Side-chain swaps in a minibinder against a carboxypeptidase regulatory-like domain-containing protein

The target was a bacterial carboxypeptidase regulatory-like domain-containing protein.

Target sequence: MPSQPPASLVVDGPLPDQLAMGLVVIRYRAENLRIVPVYGPAALDVSPRIGHIHVTVDDAPWHWADGSGDPLIIQGLPPGPHKVLVQLADPTHKVIDSKTVDLVITTQGGHH

Starting binder sequence: MTKEELIKKIIRKFESIKKNYKGSEEYNELVYRTMLAYLPYYLGEAKEKGFSLEEIEKKVKRKMEEMFEFSQ

Predicted complex (target, then binder):
């Protein structure tokens, strides 16, 4: 790649009003990388560089990928402390950066 | 963006959330409720664009039912 600044992940804390209702909403952005749902080794050649995020809840043995750029939304966590790992990844799923969001659920919120 | 593109975007997100999940009872509730929580977010986008909310909701919920019927 030509000389570009390193890609990095910025993750905000959960929105407090939604969190009080048991709904986790986390905004994030990538710097020096466009978040898009395009995968595979050929996508490494795209400029400006592209990638996506991985999301893991509470050290679960699985994660999902999200290339939408939309806010991260999570519902259904039981009351108590939780953590959400957000990782910035290139199109081959190699992790570039990561951030952990710690939060506490005080209400088993419902969606109506 | 078209209505069909929005529906495809929503379904792709739900498929990604479900991917690698092996039907563990521990995570069934989290996966299901998280998909449901995304729906009002995307219906708001549809309303802003003047799309039929009923059609989008029907198609998305049908796909969700298929995912959970075949995840056992």
């Amino acid at each position: 790649m030509p000389s570009q600044p390193p890609a990095s992940l910025v993750v905000d804390g959960p929105l407090p009003d939604q969190l009080a209702m048991g709904l986790v909403v986390i905004r994030y952005r990538a710097e020096n990388l466009r978040i898009v749902p395009v995968y595979g080794p050929a996508a490494l050649d795209v400029s400006p560089r592209i990638g996506h995020i991985h999301v893991t809840v509470d050290d679960a043995p699985w994660h999902w990928a999200d290339g939408s750029g939309d806010p991260l939304i999570i519902q259904g966590l039981p009351p108590g402390p939780h953590k959400v790992l957000v990782q910035l990844a290139d199109p081959t799923h190699k992790v570039i950066d990561s951030k952990t969001v710690d939060l506490v659920i005080t209400t088993q919120g419902g969606h109506h | 963006m078209t209505k069909e593109e929005l529906i495809k975007k929503i379904i792709r997100k739900f498929e990604s959330i479900k991917k690698n999940y092996k039907g563990s009872e521990e995570y069934n509730e989290l996966v299901y409720r998280t998909m449901l929580a995304y729906l009002p977010y995307y219906l708001g986008e549809a309303k802003e664009k003047g799309f039929s909310l009923e059609e989008i909701e029907k198609k998305v919920k049908r796909k969700m039912e298929e995912m959970f019927e075949f995840s056992q």

All structures and outcomes described here were computed predictions, and none was measured in an experiment.

The first mutant carried Y38->W and Y42->R in the binder's second helix, and its predicted affinity fell sharply. Binder Y38 had hydrogen-bonded to the backbone of target P71 and I73 while resting against I73, and binder Y42 had hydrogen-bonded to target D70. The mutant could not be placed reliably on the target, so its contacts were unknown. Neither swap could be blamed alone, and the starting design remained the running best.

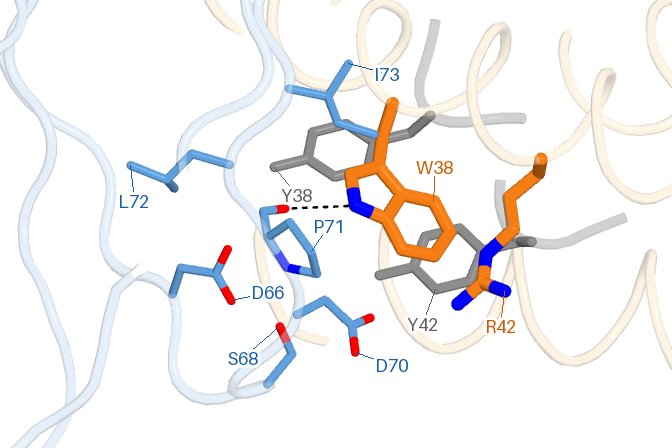
Y38->W and Y42->R near target D70, P71 and I73, with old side chains in gray, new ones in orange and target residues in blue. Dashes in these pictures mark polar contacts in a single prediction; a bond that most other predictions lack is treated as absent in the text.

For the Y42->V mutant, modelled binding was far weaker than that of the running best. Again no dependable bound arrangement emerged. Valine is short and has no hydroxyl, so it probably could replace neither the tyrosine's packing against target D70 nor its hydrogen bond. The binder kept Y42.

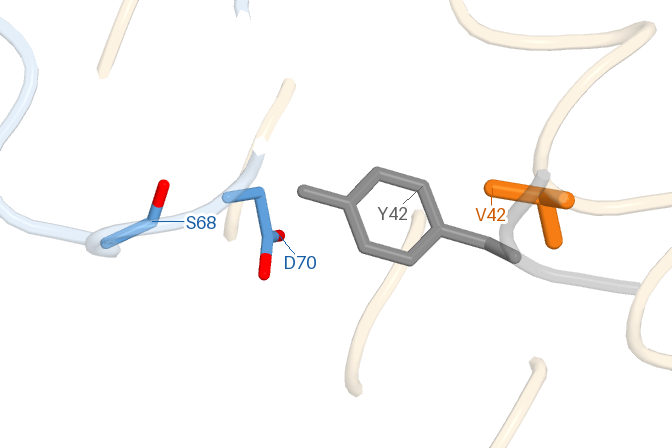
Y42->V beside target S68 and D70.

Predicted affinity after R12->L, in the first helix, stood below that of the running best. Neither arginine nor leucine made a lasting contact with the target, so the contacts did not explain the loss. The swap was dropped.

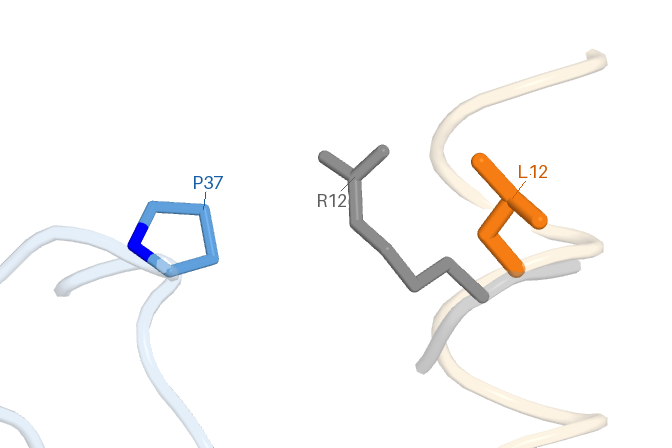
R12->L, shown with target P37.

Once L36->I and Y38->T were made in the second helix, the binder was predicted to bind far more loosely, and both were discarded. No reliable placement was found. Binder L36 had made no steady target contact, which left the loss of Y38 as the likelier cause: threonine has a hydroxyl, but probably lacked the reach to meet the backbone of target P71 and I73.

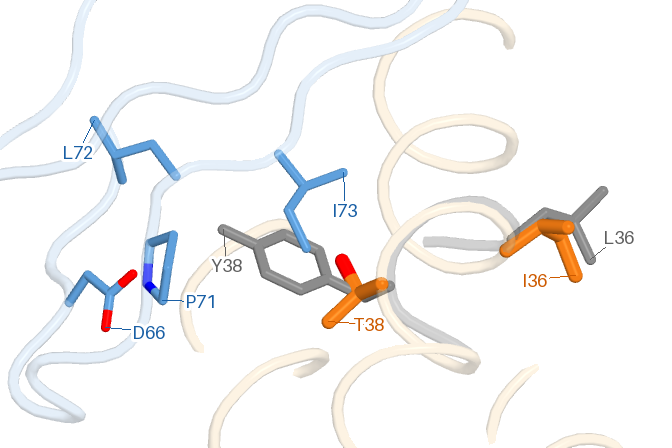
Y38->T and L36->I with target P71, L72 and I73.

When the binder carried K22->P, in the loop between the first two helices, its predicted affinity rose. The lysine had had no consistent partner on the target, whereas the proline lay against target W62. Proline's ring suits an aromatic surface, and its restricted backbone may also have steadied the loop. This mutant became the running best.

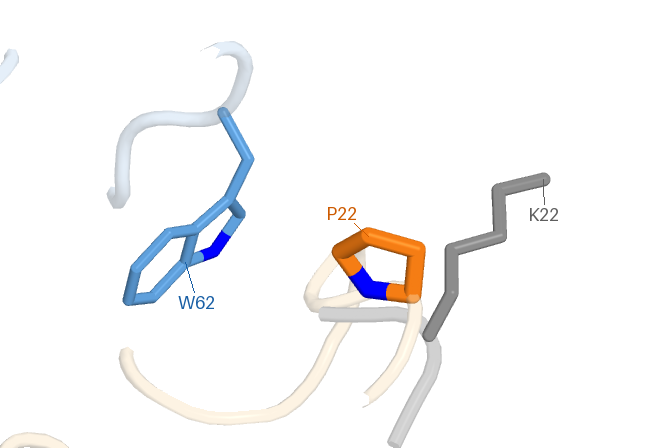
K22->P beside target W62.

The N20->M mutant, altered in the same loop, had far weaker computed binding than the running best. The asparagine had only grazed target W62, while the methionine settled against target H63 and W64. Binder L30 lost target V57 and gained G76, and binder A37 met target Q75. The longer side chain may have disturbed the seating of the second helix, outweighing its own new contacts. The binder kept N20.

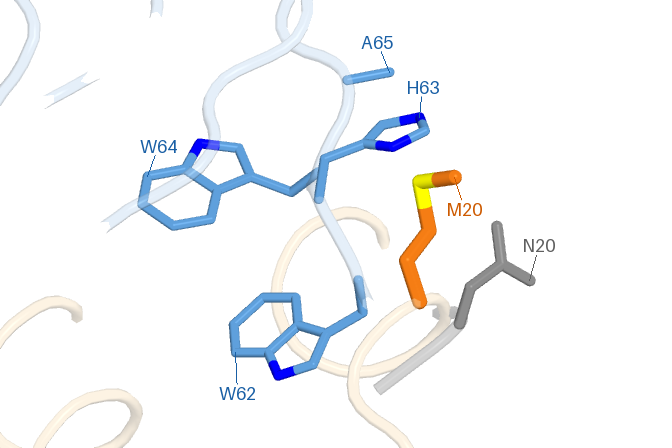
N20->M with target W62, H63 and W64.

Expected affinity after T34->I, in the second helix, stood far below that of the running best. The threonine had touched target I74 and hydrogen-bonded to the backbone of Q75. The isoleucine did neither and leaned on target W64 instead. Binder A37 and Y38 gained packing nearby, but this apparently could not make up for a small polar side chain that fitted the target backbone. The swap was rejected.

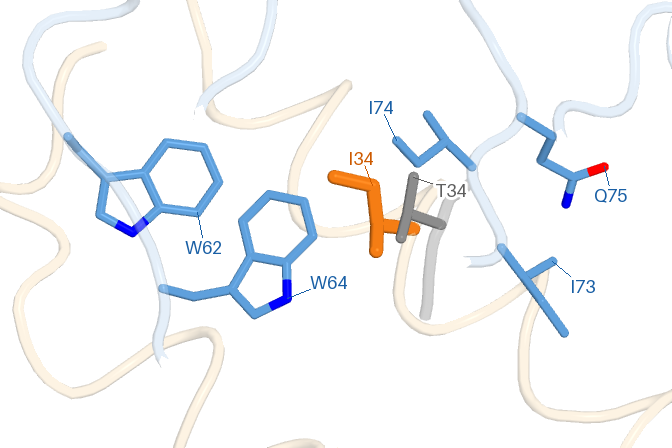
T34->I among target W64, I74 and Q75.

With P22->V in place in the loop, the binder was predicted to hold the target more loosely. Valine lost the proline's contact with target W62, and binder E45 came close to target D70, a like charge. Since valine is also nonpolar, the earlier gain probably depended on proline's shape or rigidity. The proline stayed.

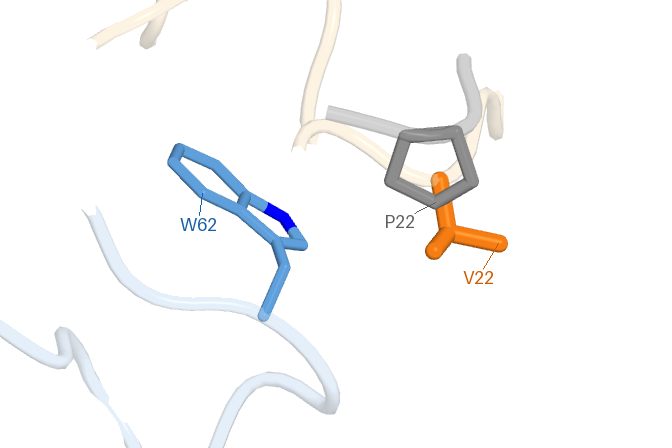
P22->V beside target W62.

When the binder carried R33->N, in the second helix, its predicted affinity held about steady. Both side chains lay against target Q75 and G76, which suggested that this contact needed neither arginine's length nor its positive charge. Binder A37 gained contact with target Q75 without evident benefit, and the running best was unchanged.

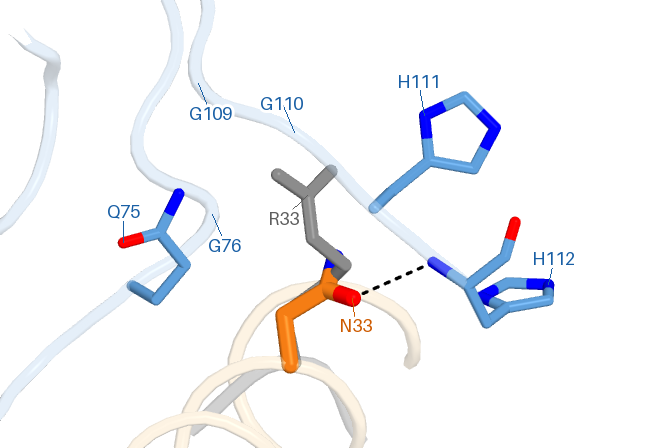
R33->N with target Q75, G76 and G109 through H112.

For the mutant combining Y21->N in the loop with E45->V in the second helix, modelled binding was stronger than that of the running best. Asparagine preserved the tyrosine's contact with target W62, and binder A37 gained contact with target Q75. Neither residue at binder position 45 touched the target steadily, although removing a negative charge might have eased repulsion from target D70. The contributions could not be separated, and both swaps were carried forward.

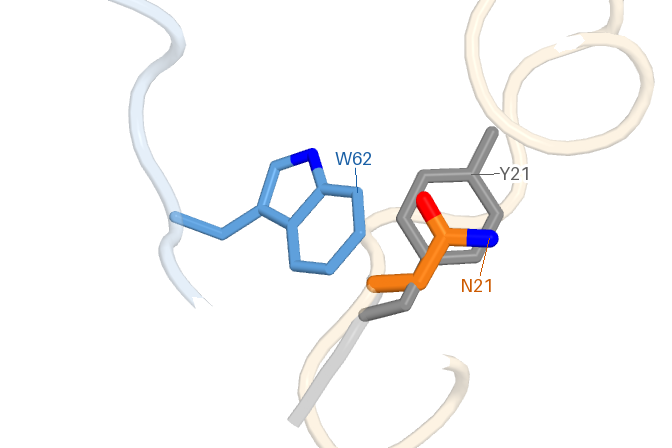
Y21->N beside target W62.

Predicted affinity after S16->N in the first helix and R33->E in the second stood above that of the running best. Asparagine maintained the serine's hydrogen bond to the backbone of target A65. Glutamate still lay against target Q75 and G76, but also reached G110 and H111 near the end of the target chain, hydrogen-bonding to the H111 backbone. A carboxylate is a good acceptor for a backbone amide, which offered a plausible reason for the gain, though neither swap was tested alone. Both entered the running best.

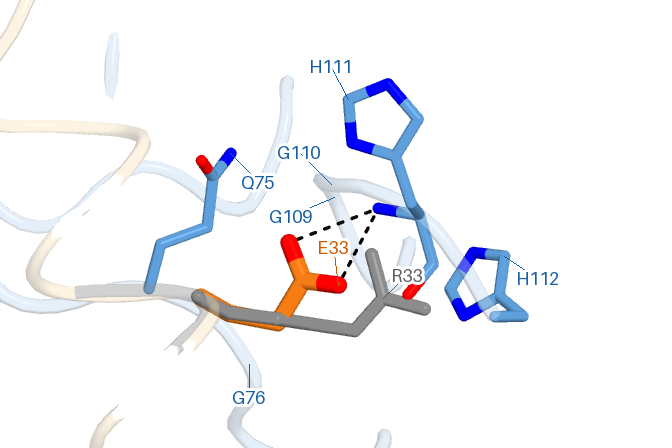
R33->E with target Q75, G76, G110 and H111.

Once E29->R and T34->S were made in the second helix, the binder was expected to bind more loosely. Binder E29 had brushed target Q108 and H112, and arginine found no stable partner. Serine kept the threonine's contacts with target I74 and Q75. Elsewhere, binder N16 lost its hydrogen bond, and binder Y27 lost target A60 and P61 while gaining W64. Either swap might have caused this rearrangement, and neither was kept.

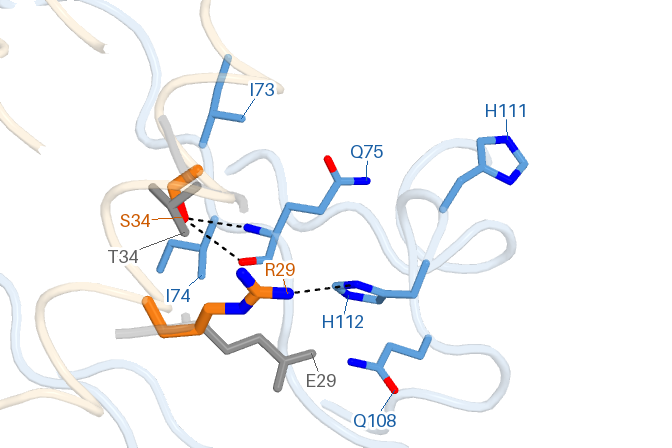
T34->S and E29->R with target I74, Q75, Q108 and H112.

When the binder carried I7->L and K13->L in the first helix, its predicted affinity fell steeply. Binder position 7 made no steady target contact in either form. Binder K13, however, had formed a salt bridge with target D66 and a hydrogen bond to S68, which leucine could not supply. The binder shifted, and its residues 16, 17 and 21 lost their respective contacts with target A65, W64 and W62. The lysine therefore seemed to anchor this helix, and both swaps were discarded.

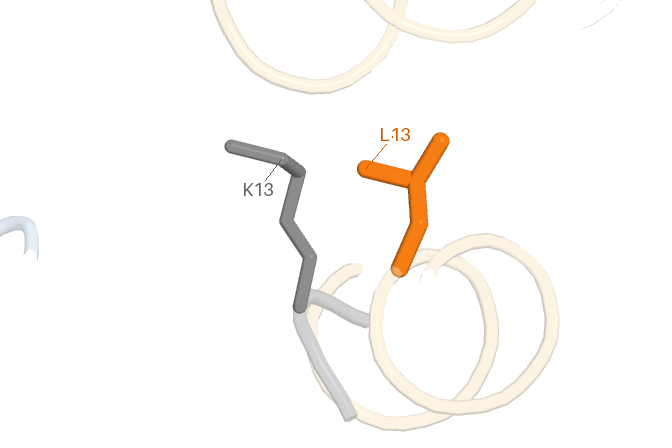
K13->L, with the old binder laid onto the new pose.

The mutant with I17->L in the first helix and E33->G in the second had far weaker computed binding than the running best. Leucine still touched target W64, but the backbone hydrogen bond between binder position 17 and target W62 disappeared. Glycine gave up the glutamate's contacts except for a faint touch on target Q75, and its flexibility may have weakened the helix. Either change could have been costly, and the pair was dropped.

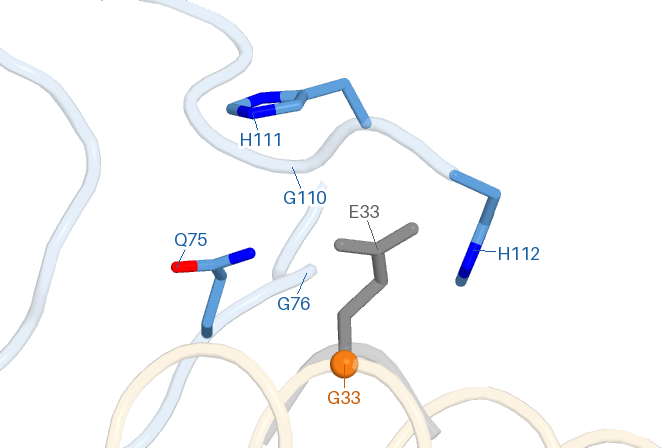
E33->G with target Q75, G76, G110 and H111.

Modelled affinity after I17->V in the first helix and Y41->W in the second stood far below that of the running best. Valine, like leucine, retained contact with target W64 without the backbone hydrogen bond to W62. Tryptophan covered target D70, P71 and I73 as tyrosine had, but binder E33 lost target G110 and its hydrogen bond to H111. The altered side-chain sizes may have spoiled the fit while leaving their packing partners the same. Neither swap was retained.

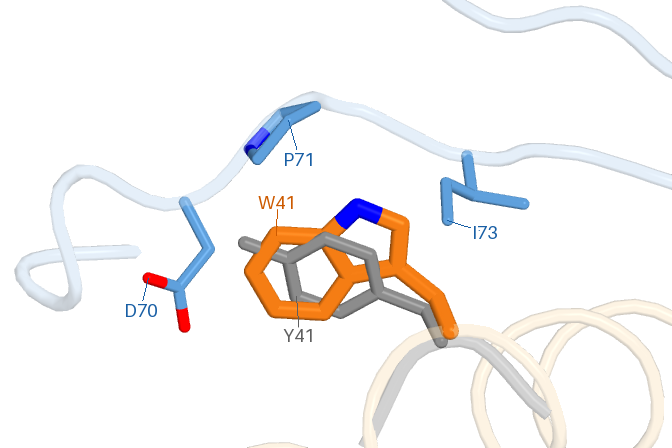
Y41->W beside target D70, P71 and I73.

With N21->M in the loop and Y27->V in the second helix, the binder was predicted to bind more loosely. Both positions still touched target W62, but valine did not reach target A60 and P61 as the tyrosine had. Binder N16 and E33 lost their hydrogen bonds to the target backbone, and binder L30 lost target V57. Removal of the broad aromatic ring was a plausible cause, although the methionine may have contributed. The running best stayed as it was.

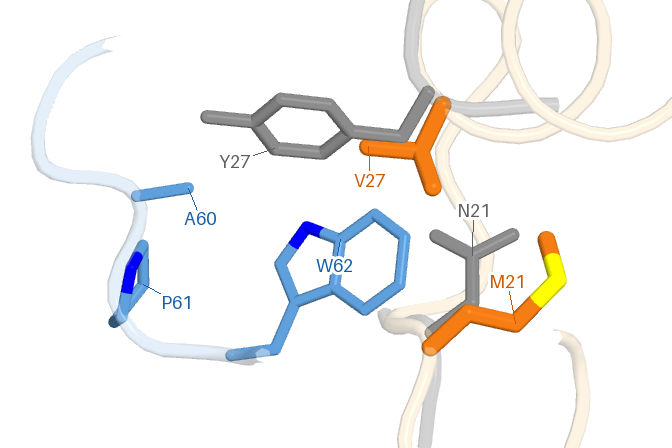
Y27->V and N21->M with target A60, P61 and W62.

The best design overall carried S16->N, Y21->N, K22->P, R33->E and E45->V. Its interface was modelled with confidence, and its predicted binding was far stronger than that of the starting design.

Final binder sequence: MTKEELIKKIIRKFENIKKNNPGSEEYNELVYETMLAYLPYYLGVAKEKGFSLEEIEKKVKRKMEEMFEFSQ

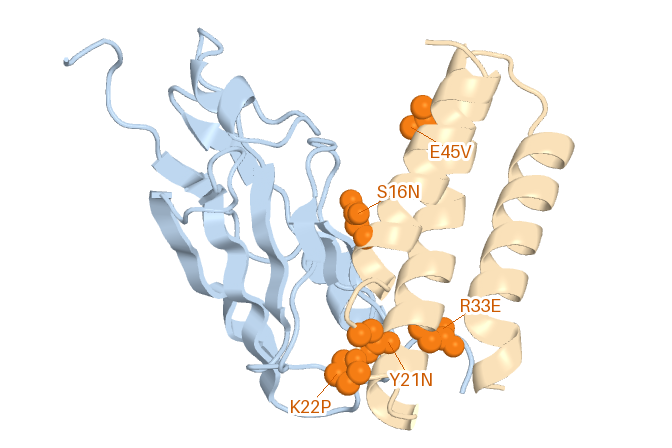
The whole final complex, with the target in pale blue, the binder in pale orange and side chains that differ from the start as orange spheres.

Taken together, the predictions favored a binder that met the target's acidic residues with positive charges and its exposed backbone with hydrogen-bonding groups. Binder K9 and K13 paired with target D70 and D66, respectively, while tyrosines at binder positions 38, 41 and 42 covered the target stretch from D70 to I73. Binder N16, E33 and the small, hydroxyl-bearing T34 bonded to the target backbone at A65, H111 and Q75. The target's nonpolar surface favored closely fitted shapes: binder I17 against target W64, binder P22, Y27 and V31 around target W62, and binder L30 against target V57 and L77. Asparagine at binder position 21 and an uncharged valine at 45 were favored as a pair.

The predictions disfavored valine at binder positions 22 and 42, leucine at 12, methionine at 20 and isoleucine at 34, each tested alone. They also disfavored every mutant that replaced binder K13, I17, Y27, Y38 or Y41, although that evidence came from paired swaps. Extra nonpolar contact was no dependable route to higher predicted affinity, and the favored designs added contacts while leaving the existing salt bridges and hydrogen bonds in place.